# Fitting a minibinder to a Flavobacteriales replicase

A surface that mixes oily side chains with charged ones poses a double problem: a binder must shield the former from water without stranding the latter or crowding them with like charges. The site on this target, a replicase from Flavobacteriales, is such a surface, and the binder was a helical protein of 86 residues.

Target sequence (possibly a single domain): MIEREYLDVNTIAKTNEMSARNVRKIINKIKHKKSKDLLYKDKLDQWQVHHLLLPEFKRKRNKIVKHYALTIDPCCDYSNKDIDEIMQFVFTQTGDENLEINYTIEKKKANNQNHIHCYIKSNQKRKLLQCVKLAFTKTNYYENDIYDLEGWKRYITKDGNPINTIKN

Starting binder: MSEQEEFMSLLEFASELLDDEEFFKEVVRLKRLAIKAEAKQEGKSYEEVADDYFEGLREDIKEHMKNPERREKLLKKLDKIKKEVQ

This is the structural model for those sequences.
């Protein structure tokens, strides 16, 4: 089961400094292109937008591609210490001299299990994702480009969880 | 590529690295962590979860990895990992 961190229209509007009407226009443009796991209407007929879709709500600026977003749902009840050790393994085994992994650990409300939000600088994205799959054994993950790094940082720290950074 | 083909490709990637002693030790350590976490979550013994995991993975490799030489090489390494994990 994929971890679901969803935002409503008003939250997206505030976060991206745009009107709720504009957020709904963007949703209507993309709703047929995205799975129901990422974009759906809840039982109160309100849109729920997965956090990986936040890049779709950018202004017309050119994309700044220094980092990518990664959300990891380990499917097991790992401790914070376990996750720190696993992330160190991913860093070491990816073997990218320019690798920078920045992550927060946040408990899912539904099952009280930890999940990980990252912004990562890497030249070897495929190898990093392979290492994640190996290291966590049973895991789901979502990755996407970051168009607003400061917005993403605010989102992943919104509950007060610190950013952990691994780099050389 | 199907999800199962991607998984077999990942196992082939890992198989190439398992000749390195440090990588092997880390894989064993990570599998112990995962099995312990699942055992706690499911209310099962460590041994039960480990047995299920390795038998399931062995069956997947036999069914879906088409190259016999790569398959046999990986199964031997899986047996070594299982011994260290249990």
């Amino acid at each position: 089961m994929i971890e679901r961190e969803y935002l409503d229209v008003n939250t997206i509007a505030k976060t991206n400094e745009m009107s709720a009407r504009n957020v709904r226009k963007i949703i209507n443009k993309i709703k047929h292109k995205k799975s129901k796991d990422l974009l759906y209407k809840d039982k109160l007929d309100q849109w729920q937008v997965h956090h990986l879709l936040l890049p779709e709500f950018k202004r017309k600026r050119n994309k700044i591609v220094k980092h990518y977003a990664l959300t990891i749902d380990p499917c097991c009840d790992y401790s914070n210490k376990d996750i720190d050790e696993i992330m160190q393994f991913v860093f070491t085994q990816t073997g990218d001299e320019n690798l920078e992994i920045n992550y927060t650990i946040e408990k899912k409300k539904a099952n009280n299990q930890n999940h990980i939000h990252c912004y990562i600088k890497s030249n070897q994205k495929r190898k990093l994702l392979q290492c994640v799959k190996l290291a966590f054994t049973k895991t789901n993950y979502y990755e996407n480009d970051i168009y607003d790094l400061e917005g993403w940082k605010r989102y992943i720290t919104k509950d007060g969880n610190p950013i952990n950074t691994i780099k050389n | 590529m199907s999800e199962q083909e991607e998984f077999m490709s990942l196992l082939e990637f890992a198989s190439e690295l398992l000749d390195d002693e440090e990588f092997f030790k880390e894989v064993v350590r990570l599998k112990r962590l995962a099995i312990k976490a699942e055992a706690k979550q499911e209310g099962k013994s460590y041994e039960e979860v480990a047995d299920d995991y390795f038998e399931g993975l062995r069956e997947d490799i036999k069914e879906h990895m088409k190259n016999p030489e790569r398959r046999e090489k990986l199964l031997k390494k899986l047996d070594k990992i299982k011994k260290e994990v249990q």

Every structure and effect described here came from computational prediction, not measurement. A script chose the changes, building each candidate on the best design so far, called the working design.

## Ser15→Asp

Ser15, in the binder's first helix, had no lasting contact with the target. Versus the starting design, the Asp variant was predicted to be a far stronger binder, and it became the working design. Asp15 did not reach the target either, and the binder's Ala14 lost contact with target Leu134, so the contacts did not explain the gain.

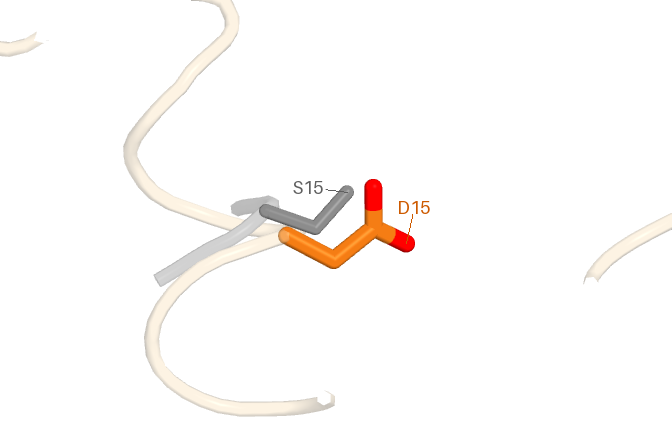
Ser15→Asp, with the old side chain gray and the new one orange; target residues, blue in these close-ups, are too distant to appear. Here and below, any dashes link polar atoms that lie close in one sampled model; the text goes by what most predictions agree on, which may be fewer bonds.

## Met8→Glu and Leu33→Ile

Met8, in the first helix, was clear of the target, while Leu33, in the second, grazed target Tyr78, Asp82 and Glu85. With both changed, predicted affinity roughly matched the working design, which was retained. Glu8 made no contact, and Ile33 settled against Tyr78 and Asp82. The binder's Ser9 and Glu38 gained contacts while Ala34 and Ala37 lost some, perhaps an even trade.

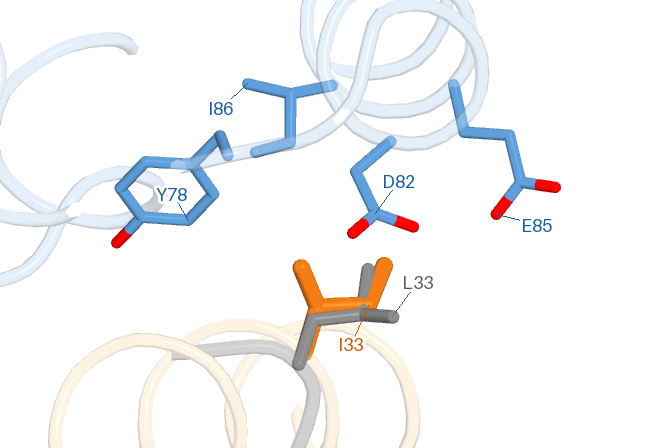
Leu33→Ile beside target Tyr78, Asp82, Glu85 and Ile86.

## Glu12→Asp and Leu33→Ile

Here the same change at the lightly engaged Leu33 was paired with shortening Glu12, a first-helix residue without a steady partner. The computed affinity about equalled that of the working design, and neither change was kept. Asp12 hydrogen-bonded to target Gln130 and Ile33 again met Tyr78 and Asp82, but the binder's Ala37 left target Cys76. A new hydrogen bond may gain little when it replaces bonds to water.

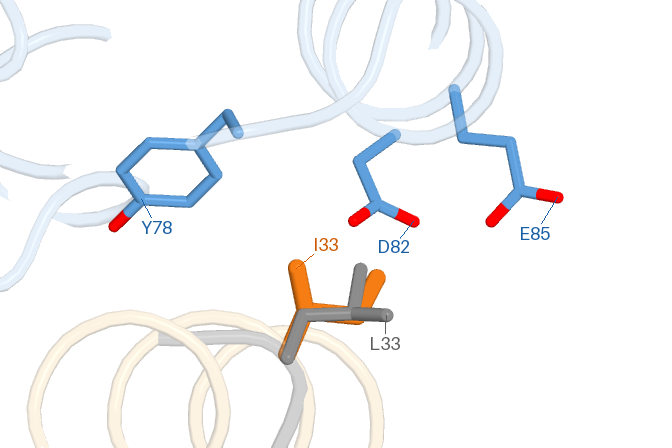
Leu33→Ile with target Tyr78, Asp82 and Glu85.

## Met8→Glu

The binder's Met8, which lay off the interface, was now changed alone. The change was predicted to be essentially neutral for binding and was set aside. Glu8 also found no partner, which probably explained the indifference.

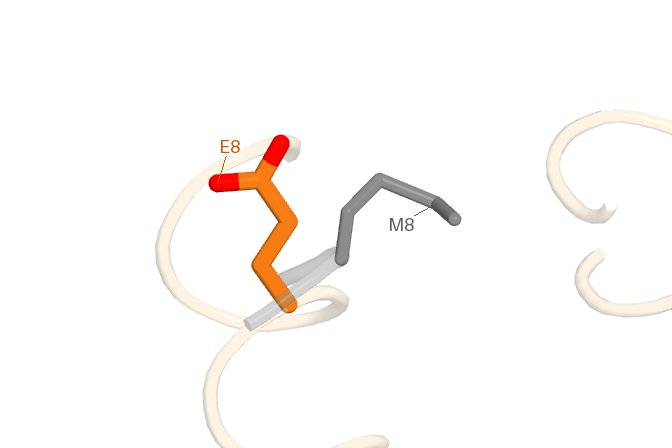
Met8→Glu, with no target residue near enough to draw.

## Ser9→Phe

Ser9, in the binder's first helix, hydrogen-bonded to target Gln130. With Phe in its place, modelled recognition of the target deteriorated sharply, so Ser stayed. The ring lay against target Lys133 and the hydrogen bond was gone, although the binder's Lys36 and Lys40 gained salt bridges to target Asp82 and Asp77. A bulky ring may have been hard to accommodate where a small residue had sat.

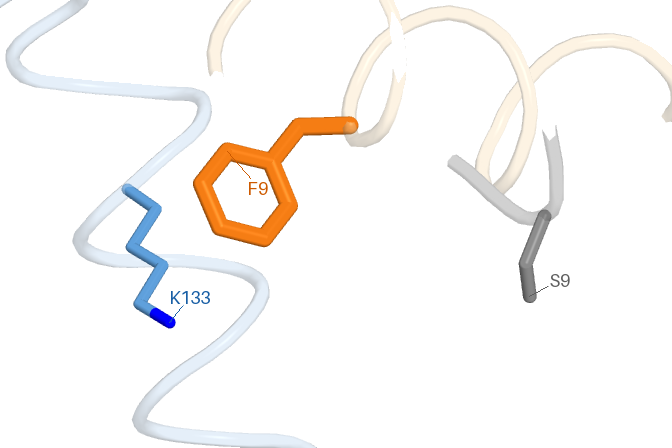
Ser9→Phe near target Lys133, with the old binder laid onto the new pose.

## Phe13→Met and Tyr53→Gly

Phe13, in the first helix, rested against target Lys127, Gln130 and Cys131, and Tyr53, in the third, against target Thr137. The double mutant showed diminished binding in the prediction and was dropped. Met13 kept Gln130 and Cys131 but lost Lys127, while Gly53 touched nothing. The binder's Lys31 also lost its hydrogen bonds to Thr137 and the backbone of target Leu134. Either lost ring could have been responsible, and glycine also tends to destabilize helices.

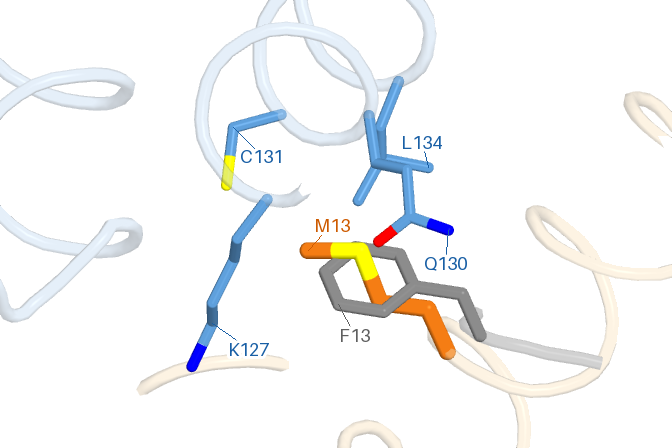
Phe13→Met among target Lys127, Gln130, Cys131 and Leu134.

## Phe13→Ile

This candidate altered only Phe13, the ring lying across target Lys127, Gln130 and Cys131. Versus the working design, it was predicted to be a much weaker binder and was discarded. Ile13 merely brushed Gln130, and the binder's Phe23 lost target Leu134. Being hydrophobic was apparently not enough: a short, branched side chain could not cover the same surface as a flat ring.

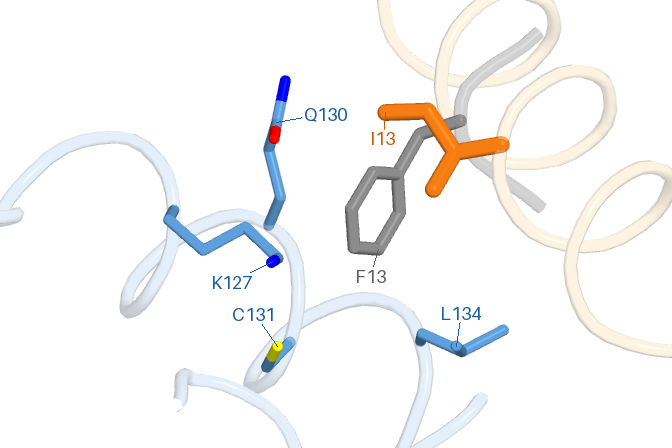
Phe13→Ile facing target Lys127, Gln130, Cys131 and Leu134.

## Leu33→Asp and Glu38→Gln

In the second helix, Leu33 skimmed target Tyr78, Asp82 and Glu85, and Glu38 formed a salt bridge with target Lys138. On changing both, predicted affinity fell far below that of the working design, which stood. Asp33 put a negative charge beside Asp82 and Glu85, while neutral Gln38 lost the bridge and only grazed target Cys76. Repulsion and lost attraction were both plausible causes, and this pair could not separate them.

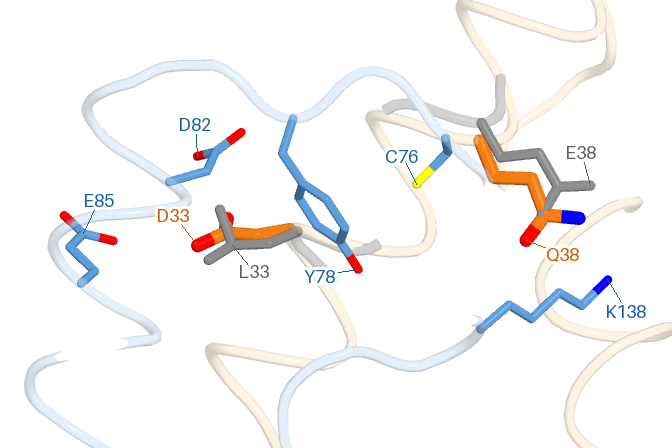
Leu33→Asp and Glu38→Gln with target Cys76, Tyr78, Asp82, Glu85 and Lys138.

## Met8→Glu and Leu30→Val

Met8 had no target partner, whereas Leu30, in the second helix, sat against the hydrophobic target residues Ile86, Phe89 and Ala135. The predicted affinity of this candidate exceeded that of the working design, and both changes were carried forward.

Glu8 remained out of contact, and Val30 kept Phe89 and Ala135. The binder's Val27 now reached Phe89, and its Asp19 and Asp20 formed salt bridges with target Lys31 and Arg21, though its Phe23 and Ala37 lost contacts. Since Met8→Glu alone had been neutral, Val30 was the likelier cause, perhaps because a smaller side chain let the helix seat differently.

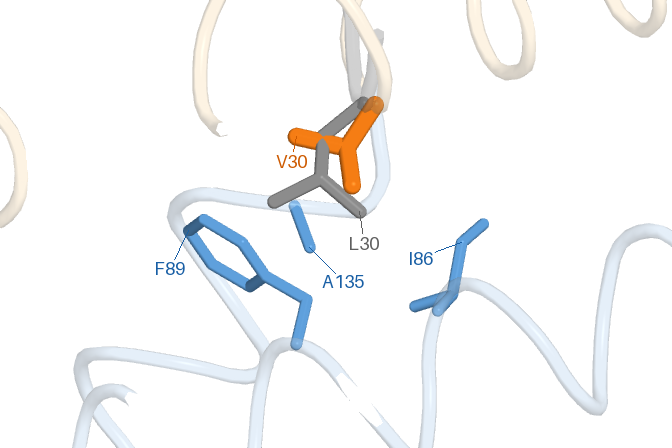
Leu30→Val against target Ile86, Phe89 and Ala135, with the old binder laid onto the new pose.

## Glu12→Asp

In the new working design, the binder's Glu12 leaned on target Gln130. Shortening it was computed to be about neutral for binding, and Glu stayed. Asp12 hydrogen-bonded to Gln130 and the binder's Lys31 settled against target Leu134, but the salt bridges from binder Asp19 and Asp20 disappeared. Either acid seemed an adequate neighbor for Gln130.

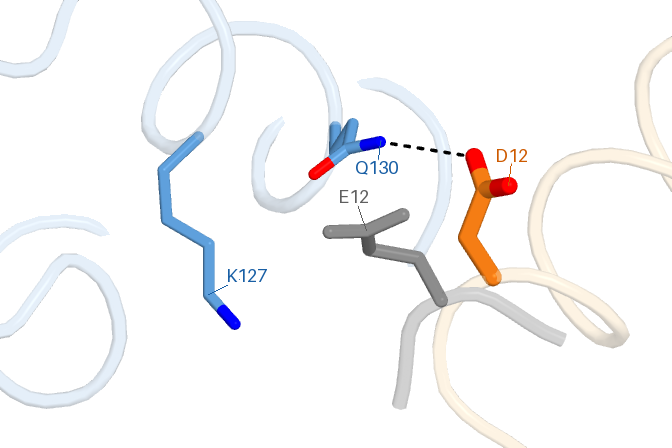
Glu12→Asp near target Lys127 and Gln130.

## Met1→Val and Phe23→Ile

Met1, at the binder's nonhelical tip, touched target Lys133 and Thr139, and Phe23, in the second helix, touched target Gln93. With both replaced, predicted recognition continued largely unaltered, and the pair was not adopted. Val1 lost contact, Ile23 kept Gln93, and the binder shifted on the target. Its Glu6 paired with target Arg126, and Ser9 and Leu10 engaged target Gln130, possibly offsetting contacts lost by Glu12, Asp19 and Asp20.

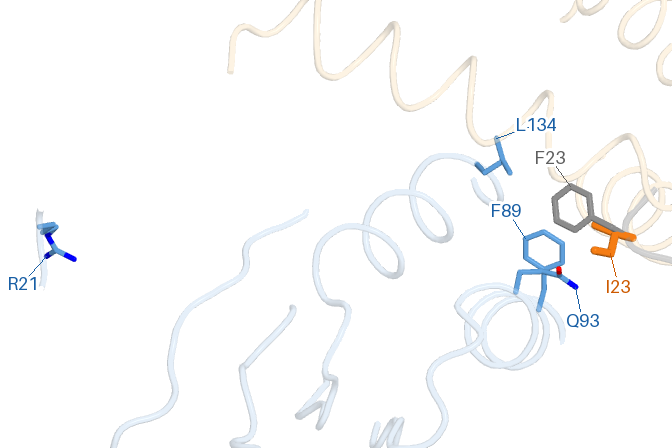
Phe23→Ile with target Arg21, Phe89, Gln93 and Leu134.

## Leu33→Ile

The binder's Leu33 by now lay against target Asp82, Glu85 and Ile86. In the Ile mutant, modelled binding was preserved at about the same level, so Leu remained. Ile33 kept those neighbors and added target Tyr78, while elsewhere some contacts formed and others broke, including the bridge from binder Lys36 to Asp82. The position appeared to accept either isomer.

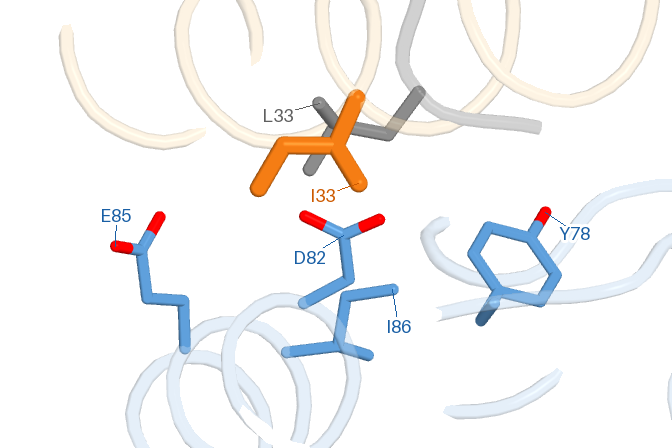
Leu33→Ile alongside target Tyr78, Asp82, Glu85 and Ile86.

## Glu12→Arg

This change reversed the charge of the binder's Glu12, which rested on target Gln130. Versus the working design, the variant was predicted to be about as good a binder, and it was not kept. Arg12 also rested on Gln130, while the bridges from binder Asp19 and Asp20 were again absent. With Glu, Asp and Arg all tolerated, charge seemed unimportant beside this neutral amide.

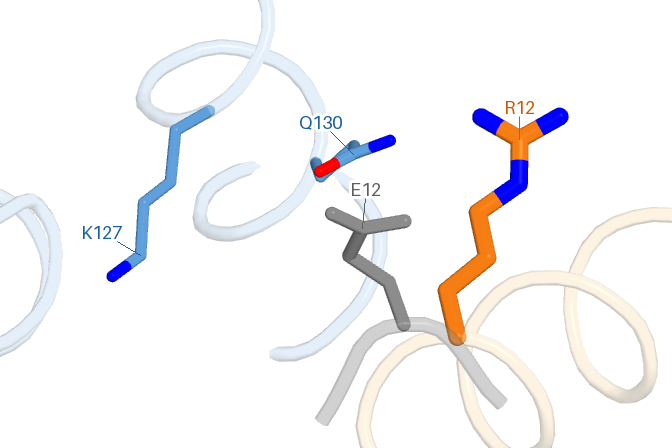
Glu12→Arg near target Lys127 and Gln130.

## Arg29→Asp

Arg29, in the binder's second helix, formed a salt bridge with target Glu85. With Asp there, predicted affinity decreased, and Arg was retained. Asp29 had no steady partner, although binder Glu26 gained a hydrogen bond to target Gln93. The Asp19 and Asp20 bridges vanished too, but they had also done so in neutral candidates, so losing the pairing with Glu85 was the likelier cost.

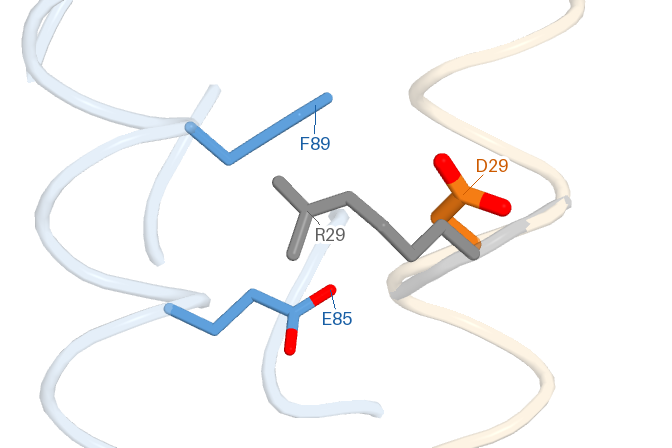
Arg29→Asp beside target Glu85 and Phe89.

## Val27→Leu and His64→Leu

Val27, in the second helix, touched target Phe89, while His64, in the third, lay away from the target. The affinity predicted for the pair exceeded that of the working design, and both were carried forward. Leu27 spanned Phe89 and target Leu134, while Leu64 made no contact, and binder Asp20 and Lys40 lost contacts. Fuller coverage of the hydrophobic patch was a plausible reason, but neither change was tested alone.

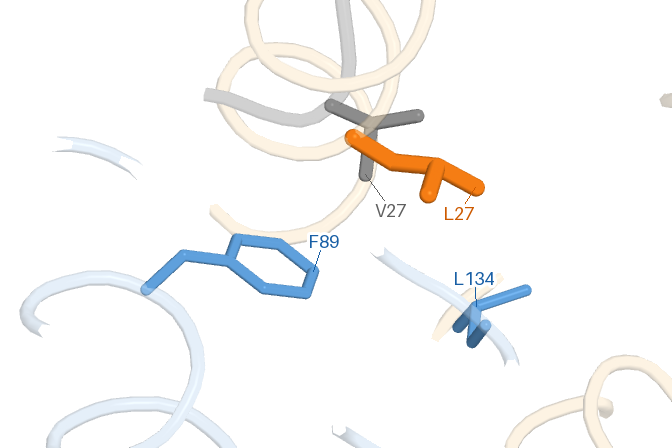
Val27→Leu with target Phe89 and Leu134.

## Ser9→Phe and Gln41→Val

Ser9 now sat against target Lys133 and Leu134. Gln41, in the second helix, touched target Cys76 and hydrogen-bonded to target Gln113. Together the changes were predicted to hurt binding, and both were dropped. Phe9 kept those neighbors and added target Gln130, including a backbone hydrogen bond, while Val41 kept only Cys76. Binder Phe23 and Ala34 gained contacts, but Lys36 and Glu38 lost their salt bridges. The result echoed the earlier Phe9 candidate, though Val41 may have contributed.

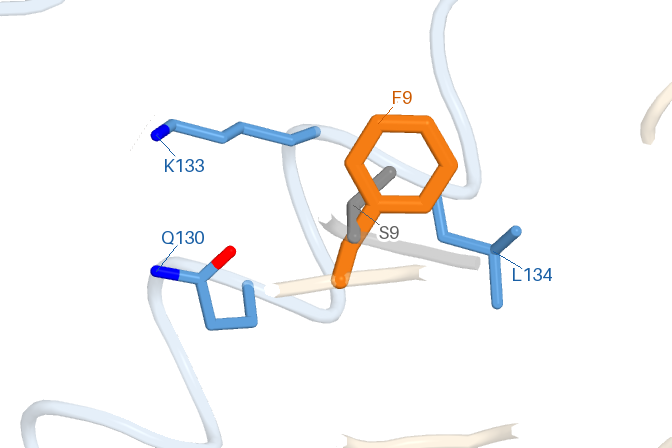
Ser9→Phe against target Gln130, Lys133 and Leu134.

## Phe13→Gly and Glu38→Ala

The binder's Phe13 covered target Lys127, Gln130, Cys131 and Leu134, and its Glu38 paired with target Lys138. With both cut back, modelled recognition deteriorated greatly, and the working design stood. Neither new residue touched the target, and the binder shifted, with its Leu10 and Leu17 gaining contacts as Ser9 and Glu12 lost theirs. Removing anchors from both helices probably unseated it, though their shares were unresolved.

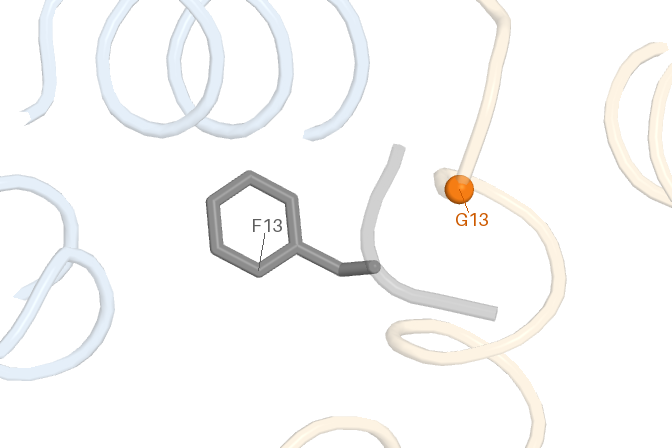
Phe13→Gly, with the old binder laid onto the new pose and no target residue close enough to draw.

## The resulting design

The best design carried Met8→Glu, Ser15→Asp, Val27→Leu, Leu30→Val and His64→Leu. It was predicted to bind far better than the start, with a confidently modelled interface.

Final binder: MSEQEEFESLLEFADELLDDEEFFKELVRVKRLAIKAEAKQEGKSYEEVADDYFEGLREDIKELMKNPERREKLLKKLDKIKKEVQ

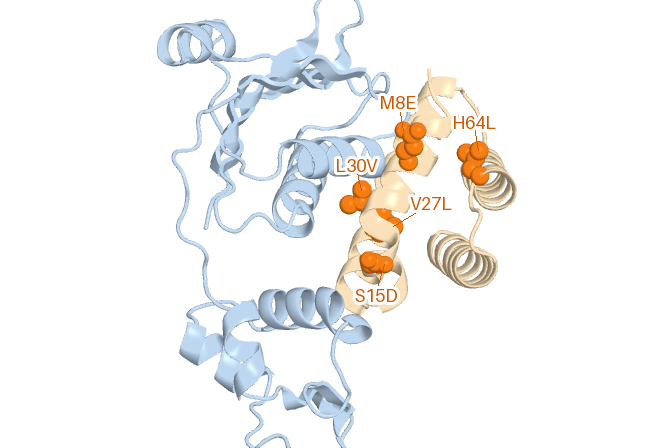
The whole final complex, with the target pale blue, the binder pale orange and side chains that differ from the start as orange spheres.

## What this target wants from a binder

The predictions favored a hydrophobic center supplied by the binder's first two helices. Phe13 lay across target Lys127, Gln130, Cys131 and Leu134, and every candidate replacing it fared worse. Leu27 and Val30, each introduced alongside another change, covered target Ile86, Phe89, Leu134 and Ala135 between them, supported by Leu10 and Phe23.

Around that center, the models favored complementary polar groups: binder Arg29, Lys36 and Lys40 faced target Glu85, Asp82 and Asp77, binder Glu16 and Glu38 faced target Lys127 and Lys138, and binder Gln41 hydrogen-bonded to target Gln113. Of these, only Arg29 was tested alone. Asp15 was also strongly favored, for no visible reason.

Binder position 12 tolerated either charge, and position 33 took Leu or Ile. The predictions argued against a bulky ring at position 9, a smaller residue at 13 and an acid at 29. On evidence from paired changes only, they also discouraged an acid at 33 and removing the charge at 38.